Mutations in an antibody Fv modelled against a Bifidobacterium single-stranded DNA-binding protein

The target is single-stranded DNA-binding protein from Bifidobacterium, possibly one domain of it.

Target sequence: MKNTVWLHGTLAQDPRYAGAGAMRVATLSVSVPYPDGQEREPVPVQARARHCDYLQREQPLKGDEIMLRGRVGRSQNGESVVIASAIALHPSTEQRRES

Starting Fv, with VH and VL each numbered sequentially: VH: DVQLQESGPSLVKPSQTLSLTCSVTGDSGGLTFWSWIRKFPGNRLEYMGYVQDNGNTYYNPSLKSRISITRDTSKNQYYLDLNSVTTEDTATYYCANLSDFYWGQGTLVTVSA VL: DIVLTQSPATLSVTPGNSVSLSCRASQSILRYLHWYQQKSHESPRLLIKYANQLESGIPSRFSGSGSGTDFTLSINSVETEDFGMYFCQQAYDLPVTFGGGTKLEIK

Predicted complex (target, then binder):
Amino acid sequence: MKNTVWLHGTLAQDPRYAGAGAMRVATLSVSVPYPDGQEREPVPVQARARHCDYLQREQPLKGDEIMLRGRVGRSQNGESVVIASAIALHPSTEQRRES
Amino acid sequence: DVQLQESGPSLVKPSQTLSLTCSVTGDSGGLTFWSWIRKFPGNRLEYMGYVQDNGNTYYNPSLKSRISITRDTSKNQYYLDLNSVTTEDTATYYCANLSDFYWGQGTLVTVSA
Amino acid sequence: DIVLTQSPATLSVTPGNSVSLSCRASQSILRYLHWYQQKSHESPRLLIKYANQLESGIPSRFSGSGSGTDFTLSINSVETEDFGMYFCQQAYDLPVTFGGGTKLEIK
Repeated sequence: MKNTVWLHGTLAQDPRYAGAGAMRVATLSVSVPYPDGQEREPVPVQARARHCDYLQREQPLKGDEIMLRGRVGRSQNGESVVIASAIALHPSTEQRRES
Repeated sequence: DVQLQESGPSLVKPSQTLSLTCSVTGDSGGLTFWSWIRKFPGNRLEYMGYVQDNGNTYYNPSLKSRISITRDTSKNQYYLDLNSVTTEDTATYYCANLSDFYWGQGTLVTVSA
Repeated sequence: DIVLTQSPATLSVTPGNSVSLSCRASQSILRYLHWYQQKSHESPRLLIKYANQLESGIPSRFSGSGSGTDFTLSINSVETEDFGMYFCQQAYDLPVTFGGGTKLEIK
């Protein structure tokens, strides 16, 4: 059985950060464009530990482009969420961050 | 919006258990670490610990043998129990959601004979 | 525990002047650093989150900078309502820790 998700979209809101130590996490809402042009509910994503740190360092905002690979898992509240295993931000986001 | 309100006694005798309730109104909608923080006379703040909706806890090692934090999701409340208090536990106690930066109003608890 | 050292302990300023408050961490906390204002008998009020993100509803005369171990809260053109206590808080590791505070008072 496979549990792999690939997303390419934009942040629907600023990331929300929570926890500390081993439990540090960033919660994302990722808008993914559909072929028919309809807007759908954003996909919830969690970035844990070092992936949280990557987002904190780069400080992306609502509207920024994001690409990620992850798996379907469960949040602390038991809801389905994508747990990121790799994250890439658009180079313009990283360039804005550095300027 | 989320609002947090502390309730409980304002005076506790040494050696007793300090018990406080945090009542939460509104919906955080996310992963939450329901926390207790206290501010001592002299403005020193100490993080005491958290409980999550699933019952997972963290306790500051400085309080580990004396502290218990529990959650009642049906009443939308969480609780602090601090055992064997001394006068050094006199402080203003806050409940807080530090992920979303919500703080209660704070309640002063005095420990004296 | 991660120790946050705030300086100065007290800062006297004439309204209209600008000030900077320092918070130094005993180890790198990346950008997991928040700034609060707390007036007497009130709960802490968030000003800046994650080192440099201004909280909604906070006047733009407040700003934050820094990363790693050295952080600064800046207030341009201090107003009379700005006097009070200022705390930094780290959210990098458990237990969460707070600085000792800087009292901003009228000169």

Nothing here rests on binding measurements; every structure and every effect is predicted.

In the first step, VH S99E, predicted binding goes down sharply. VH Ser99, in CDR-H3, rests against target Ala18, whereas the Glu variant cannot be placed reliably on the target. A longer, charged side chain probably fits poorly against this small nonpolar residue.

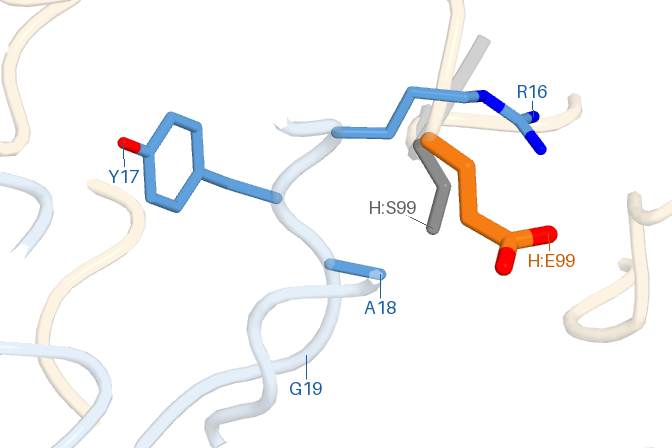
VH S99E near target Arg16, Tyr17, Ala18 and Gly19, with the old side chain in gray, the new one in orange and target residues in blue. In every panel, a dashed line is a polar contact in that particular model; the description keeps to bonds found in a majority of the models.

With VH N56K, predicted binding deteriorates versus the parent sequence. Neither Asn nor Lys at this CDR-H2 position makes a persistent contact with the target, so the contacts do not explain the loss.

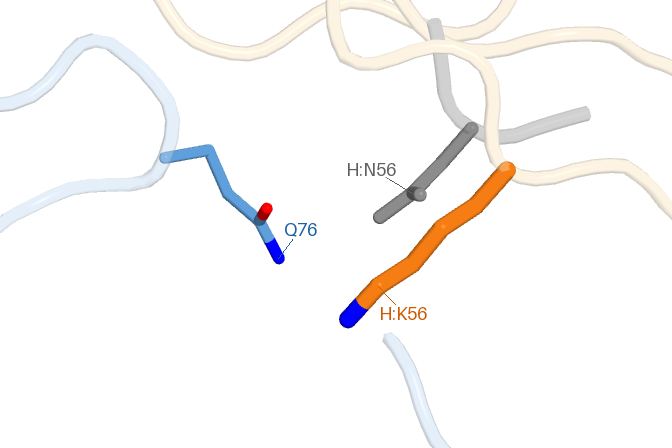
VH N56K near target Gln76.

Comparing VH T32Y with the parent sequence, the predicted advantage lies heavily with the parent. VH Thr32, in CDR-H1, only grazes target Arg16, and with Tyr the binding mode becomes uncertain. The large ring may crowd the interface or distort a loop whose flanking residues, VH Leu31 and Phe33, both contact the target.

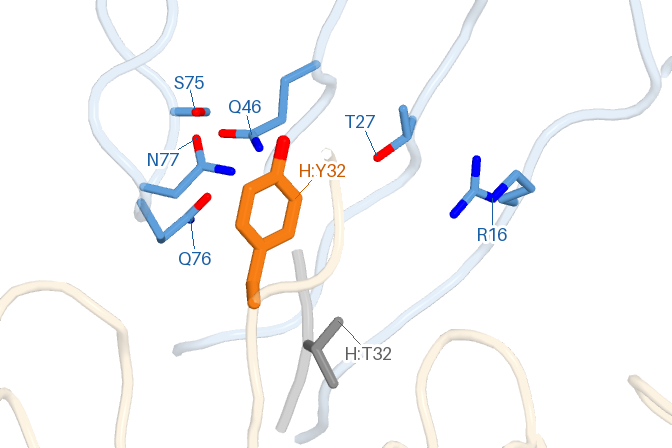
VH T32Y near target Arg16, Thr27, Gln46 and Gln76.

VL Y92T makes predicted binding fall steeply. The backbone of VL Tyr92, in CDR-L3, is hydrogen-bonded to that of target Gly21, but the Thr variant has no well-defined position on the target. Thr has the same backbone groups, so the aromatic ring may be what holds the loop in place for this bond.

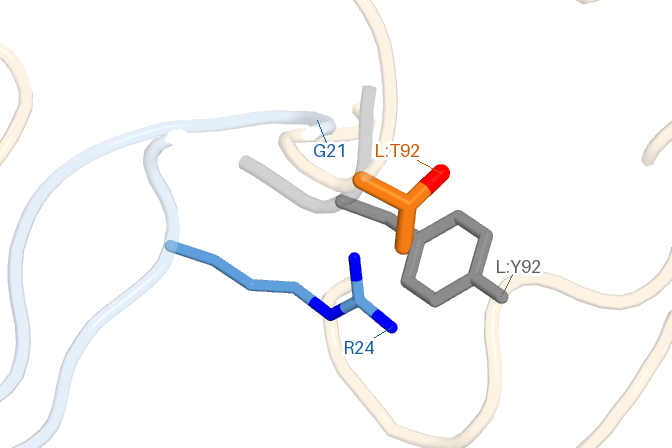
VL Y92T near target Gly21 and Arg24.

Under VH S99G, binding is expected to weaken relative to the parent sequence. Gly removes the side chain that meets target Ala18, and the modelled complex is no longer dependable. Since Glu also fares poorly, the site seems to favor a side chain that is small but not absent.

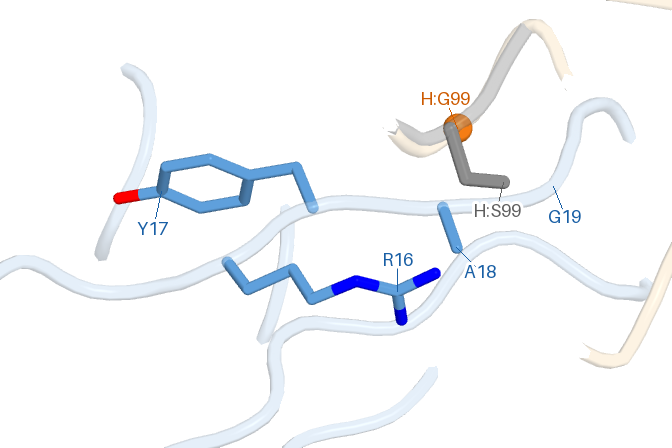
VH S99G, with the variant laid onto the parent's pose, near target Arg16, Tyr17, Ala18 and Gly19.

Between VL R31Y and the parent sequence, the prediction favors the parent by a wide margin. VL Arg31, in CDR-L1, lies close to target Arg97, a pairing of like charges that Tyr would remove. Yet the variant finds no convincing placement, and the contacts leave it unclear why Arg is preferred.

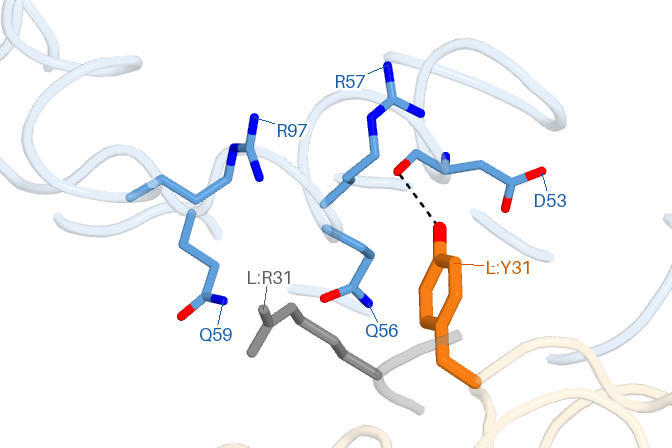
VL R31Y near target Asp53, Gln56, Arg57 and Arg97.

The effect of VH L31A is a large drop in predicted binding. VH Leu31, in CDR-H1, lies against target Val25 and Gln76, and its backbone forms a hydrogen bond to target Arg16. With Ala, the arrangement of the complex is in doubt. A methyl group is probably too short to replace the hydrophobic contact that Leu provides.

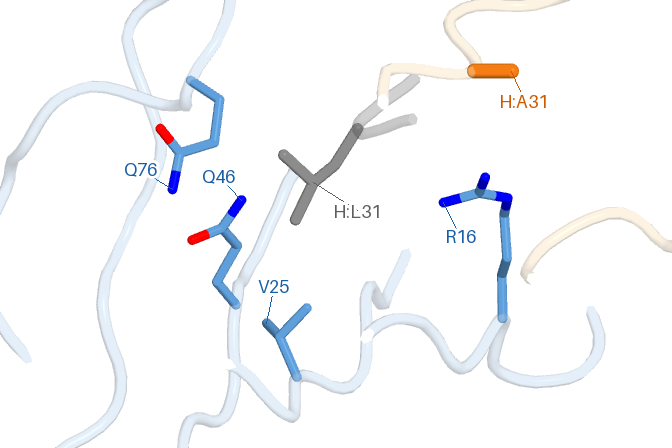
VH L31A, with the variant laid onto the parent's pose, near target Arg16, Val25, Gln46 and Gln76.

With VH Q52M, predicted binding improves over the parent sequence. VH Gln52, in CDR-H2, makes only glancing contact with target Met23 and Gln76, whereas Met settles against both. A flexible nonpolar side chain plausibly suits the target methionine better than an amide does. Elsewhere, VL Gln53 gains a contact with target Gln59. The mutation is carried forward into the parent sequence.

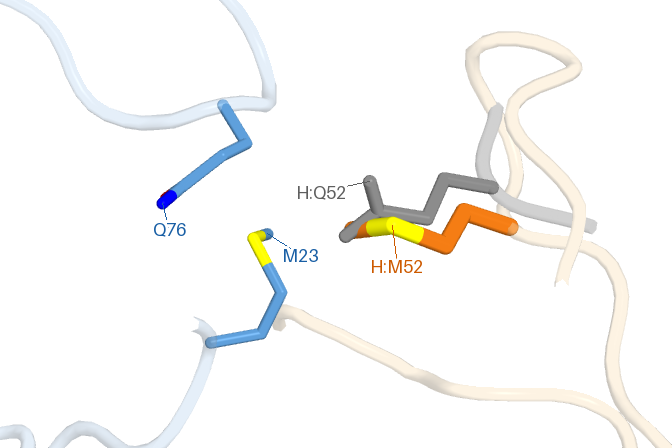
VH Q52M near target Met23 and Gln76.

Set against this new parent sequence, VL Y50R is at a large predicted disadvantage. VL Tyr50, in CDR-L2, sits against target Tyr17 and Gln56 and makes a backbone hydrogen bond with target Gln59. The Arg variant cannot be positioned with any assurance. A flexible, charged chain is probably a poor substitute for a flat ring beside the target tyrosine.

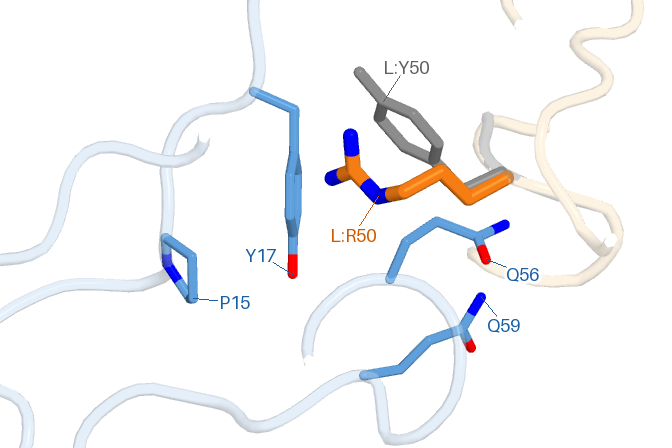
VL Y50R, with the variant laid onto the parent's pose, near target Pro15, Tyr17, Gln56 and Gln59.

On introducing VL D93I, computed binding goes down. VL Asp93, in CDR-L3, brushes target Ala20 and Gly21, and Ile brushes only Gly21. The added hydrophobic bulk finds no close partner, although so small a change in contacts does not fully account for the result.

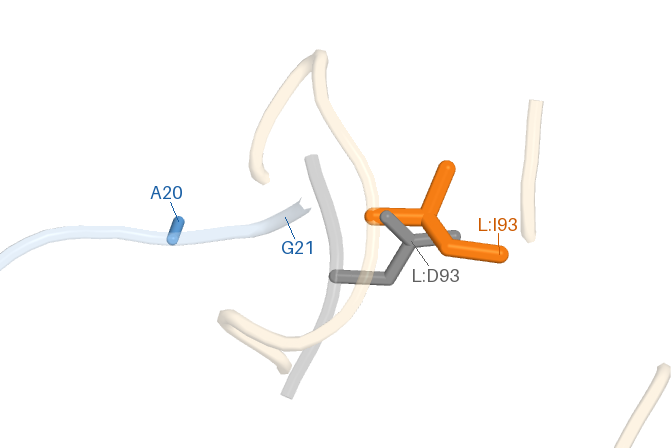
VL D93I near target Ala20 and Gly21.

For VL Y32Q, predicted binding deteriorates markedly versus the parent sequence. VL Tyr32, in CDR-L1, forms a hydrogen bond to target Asp53 and lies against both Asp53 and Gln56 in the target helix. Gln keeps only the Gln56 contact, and VL Gln53 loses its contact with target Gln59. Although Gln can donate hydrogen bonds, it apparently lacks the reach and broad surface of Tyr.

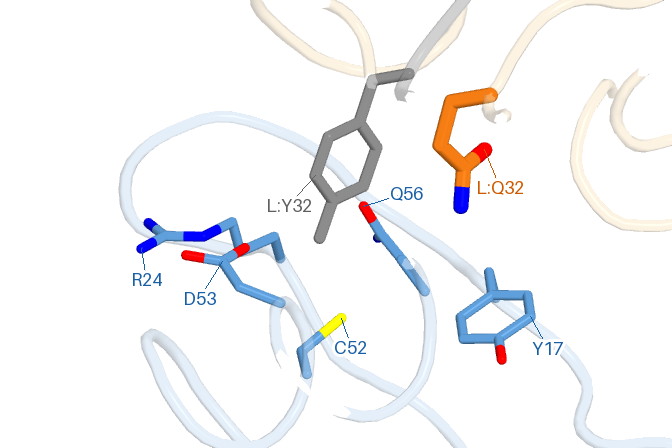
VL Y32Q near target Arg24, Asp53 and Gln56.

Comparing VL A91T with the parent sequence, the predicted advantage goes strongly to the variant. VL Ala91, in CDR-L3, scarcely reaches target Gly19 and Ala20, whereas Thr fits against Ala20 and forms a backbone-to-backbone hydrogen bond with Gly21. VH Leu98 gains a similar bond with target Gly19, VH Leu31 regains contact with target Val25, and VH Asn54 meets target Gln76. The salt bridge from VH Asp100 to target Arg16 is lost, as is the contact of VL Gln53 with target Gln59. The slightly larger, branched side chain appears to seat the target's glycine-rich loop more snugly between the two CDR3 loops, outweighing those losses. VL A91T joins VH Q52M in the parent sequence.

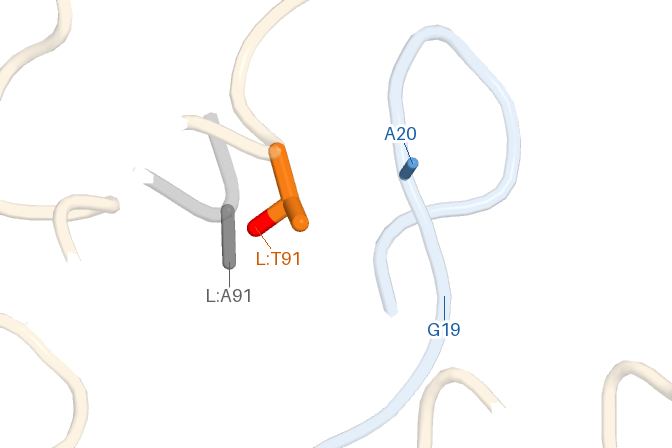
VL A91T near target Gly19 and Ala20.

VH L31Y makes predicted binding decline. Tyr meets target Val25 and Gln76 just as Leu does, so the contacts offer no clear explanation. Taken with the Ala result, this suggests that a medium-sized aliphatic side chain fits best.

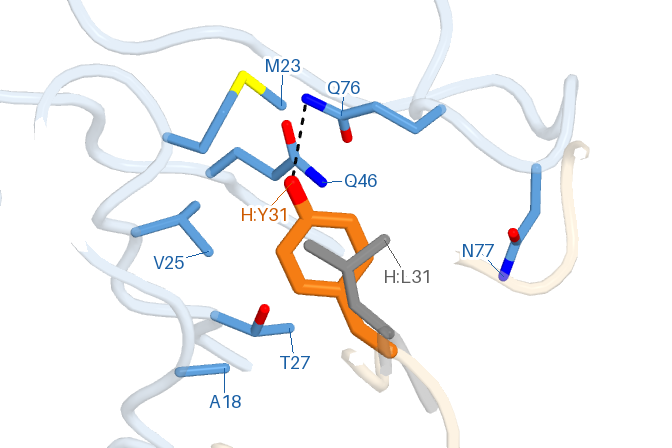
VH L31Y near target Met23, Val25, Gln46 and Gln76.

With VH L98V, binding is expected to weaken greatly relative to the parent sequence. VH Leu98, in CDR-H3, lies against target Gly19 and is hydrogen-bonded to it backbone to backbone. Val keeps no lasting target contact, and the contacts of VH Phe33 with target Ala18 and of VH Asn54 with target Gln76 also disappear. Shorter and branched nearer the backbone, Val may be unable to support the same close approach.

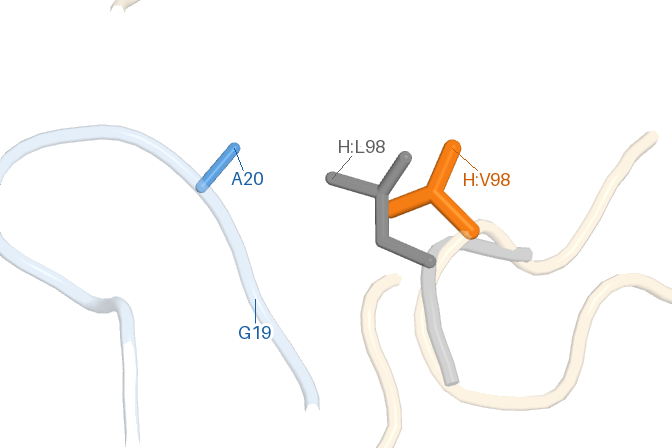
VH L98V near target Gly19 and Ala20.

Between VL E55Q and the parent sequence, predicted binding is roughly a tie. Neither residue at this CDR-L2 position engages the target consistently, which may be why removing the charge matters little. The parent keeps Glu.

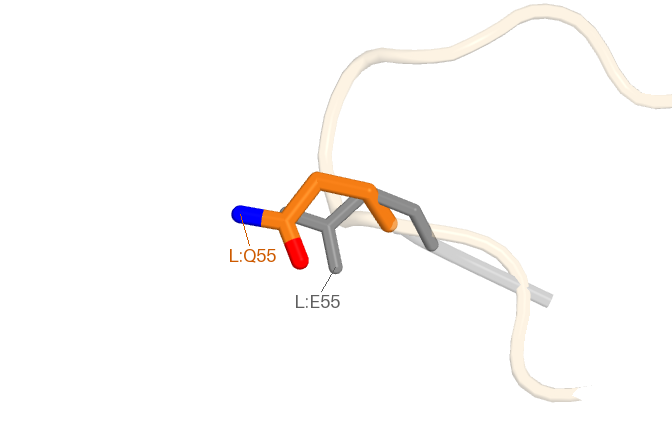
VL E55Q, with no target residue close enough to be drawn.

Under VH S99F, predicted binding goes down. In the current parent, VH Ser99 only skims target Tyr17 and Ala18. Phe covers target Ala18, Gly19 and Ala20, and the salt bridge from VH Asp100 to target Arg16 returns. However, VH Leu98 loses its backbone bond to target Gly19, VH Leu31 leaves target Val25, and VH Asn54 leaves target Gln76. The ring seems to win its own contacts by displacing more useful ones, again consistent with a preference for a small side chain here.

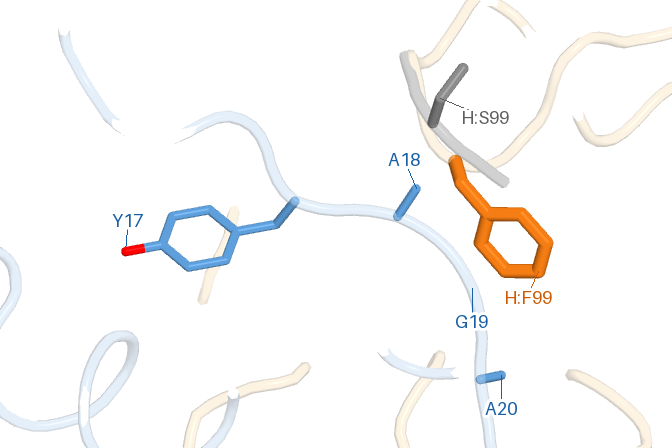
VH S99F near target Tyr17, Ala18, Gly19 and Ala20.

For VH L98R, computed binding deteriorates severely versus the parent sequence. Like Val, Arg loses both the close contact and the backbone bond with target Gly19. A new hydrogen bond from the backbone of VH Gly30 to target Asn77 does not compensate. With both a shorter nonpolar residue and a longer charged one disfavored, the particular shape of Leu probably matters.

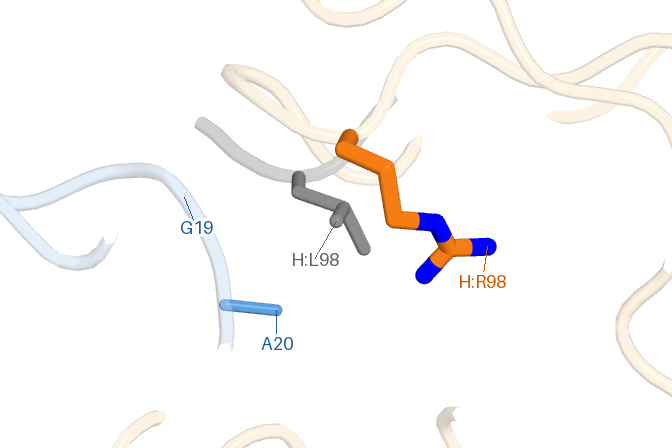
VH L98R near target Gly19 and Ala20.

The best design overall carries VH Q52M/VL A91T. It is predicted to bind far better than the starting Fv, and its interface is modelled with confidence.

Final sequence: VH: DVQLQESGPSLVKPSQTLSLTCSVTGDSGGLTFWSWIRKFPGNRLEYMGYVMDNGNTYYNPSLKSRISITRDTSKNQYYLDLNSVTTEDTATYYCANLSDFYWGQGTLVTVSA VL: DIVLTQSPATLSVTPGNSVSLSCRASQSILRYLHWYQQKSHESPRLLIKYANQLESGIPSRFSGSGSGTDFTLSINSVETEDFGMYFCQQTYDLPVTFGGGTKLEIK

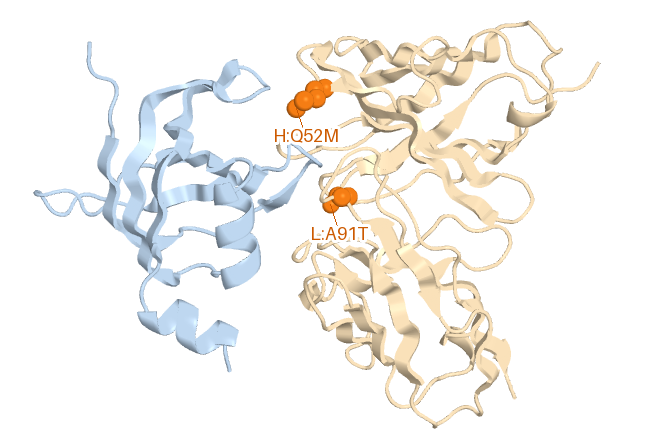
The whole final complex, with the target in pale blue, the Fv in pale orange and the side chains that differ from the start as orange spheres.

The predictions favor a binder that closely grips the target stretch from Ala18 to Gly21. These small residues leave their backbone accessible: VH Leu98 hydrogen-bonds to Gly19, and VL Thr91 and Tyr92 to Gly21, while VH Phe33 and VL Leu94 add nonpolar contact. The preferred side chains are Leu at VH 98, a small Ser at VH 99, a compact, branched Thr at VL 91 and an aromatic Tyr at VL 92, which also meets target Arg24.

On one side of this loop, target Met23, Val25 and Gln76 favor medium-sized hydrophobic partners, supplied by VH Leu31 and Met52, with VH Asn54 hydrogen-bonding to the Gln76 backbone. On the other, target Tyr17, Asp53 and Gln56 favor the rings of VL Tyr32 and Tyr50, with Tyr32 also hydrogen-bonding to Asp53.

The predictions disfavor charged replacements at VH 98, VH 99 and VL 50, bulky rings at VH 31, 32 and 99, and smaller side chains at VH 31, 98 and 99 or VL 32 and 92. They also favor keeping VH Asn56, VL Arg31 and VL Asp93, for reasons the contacts do not settle. The salt bridge to target Arg16 appears dispensable, and extra contacts at one position are not expected to help if they loosen the backbone pairing with the glycine-rich loop.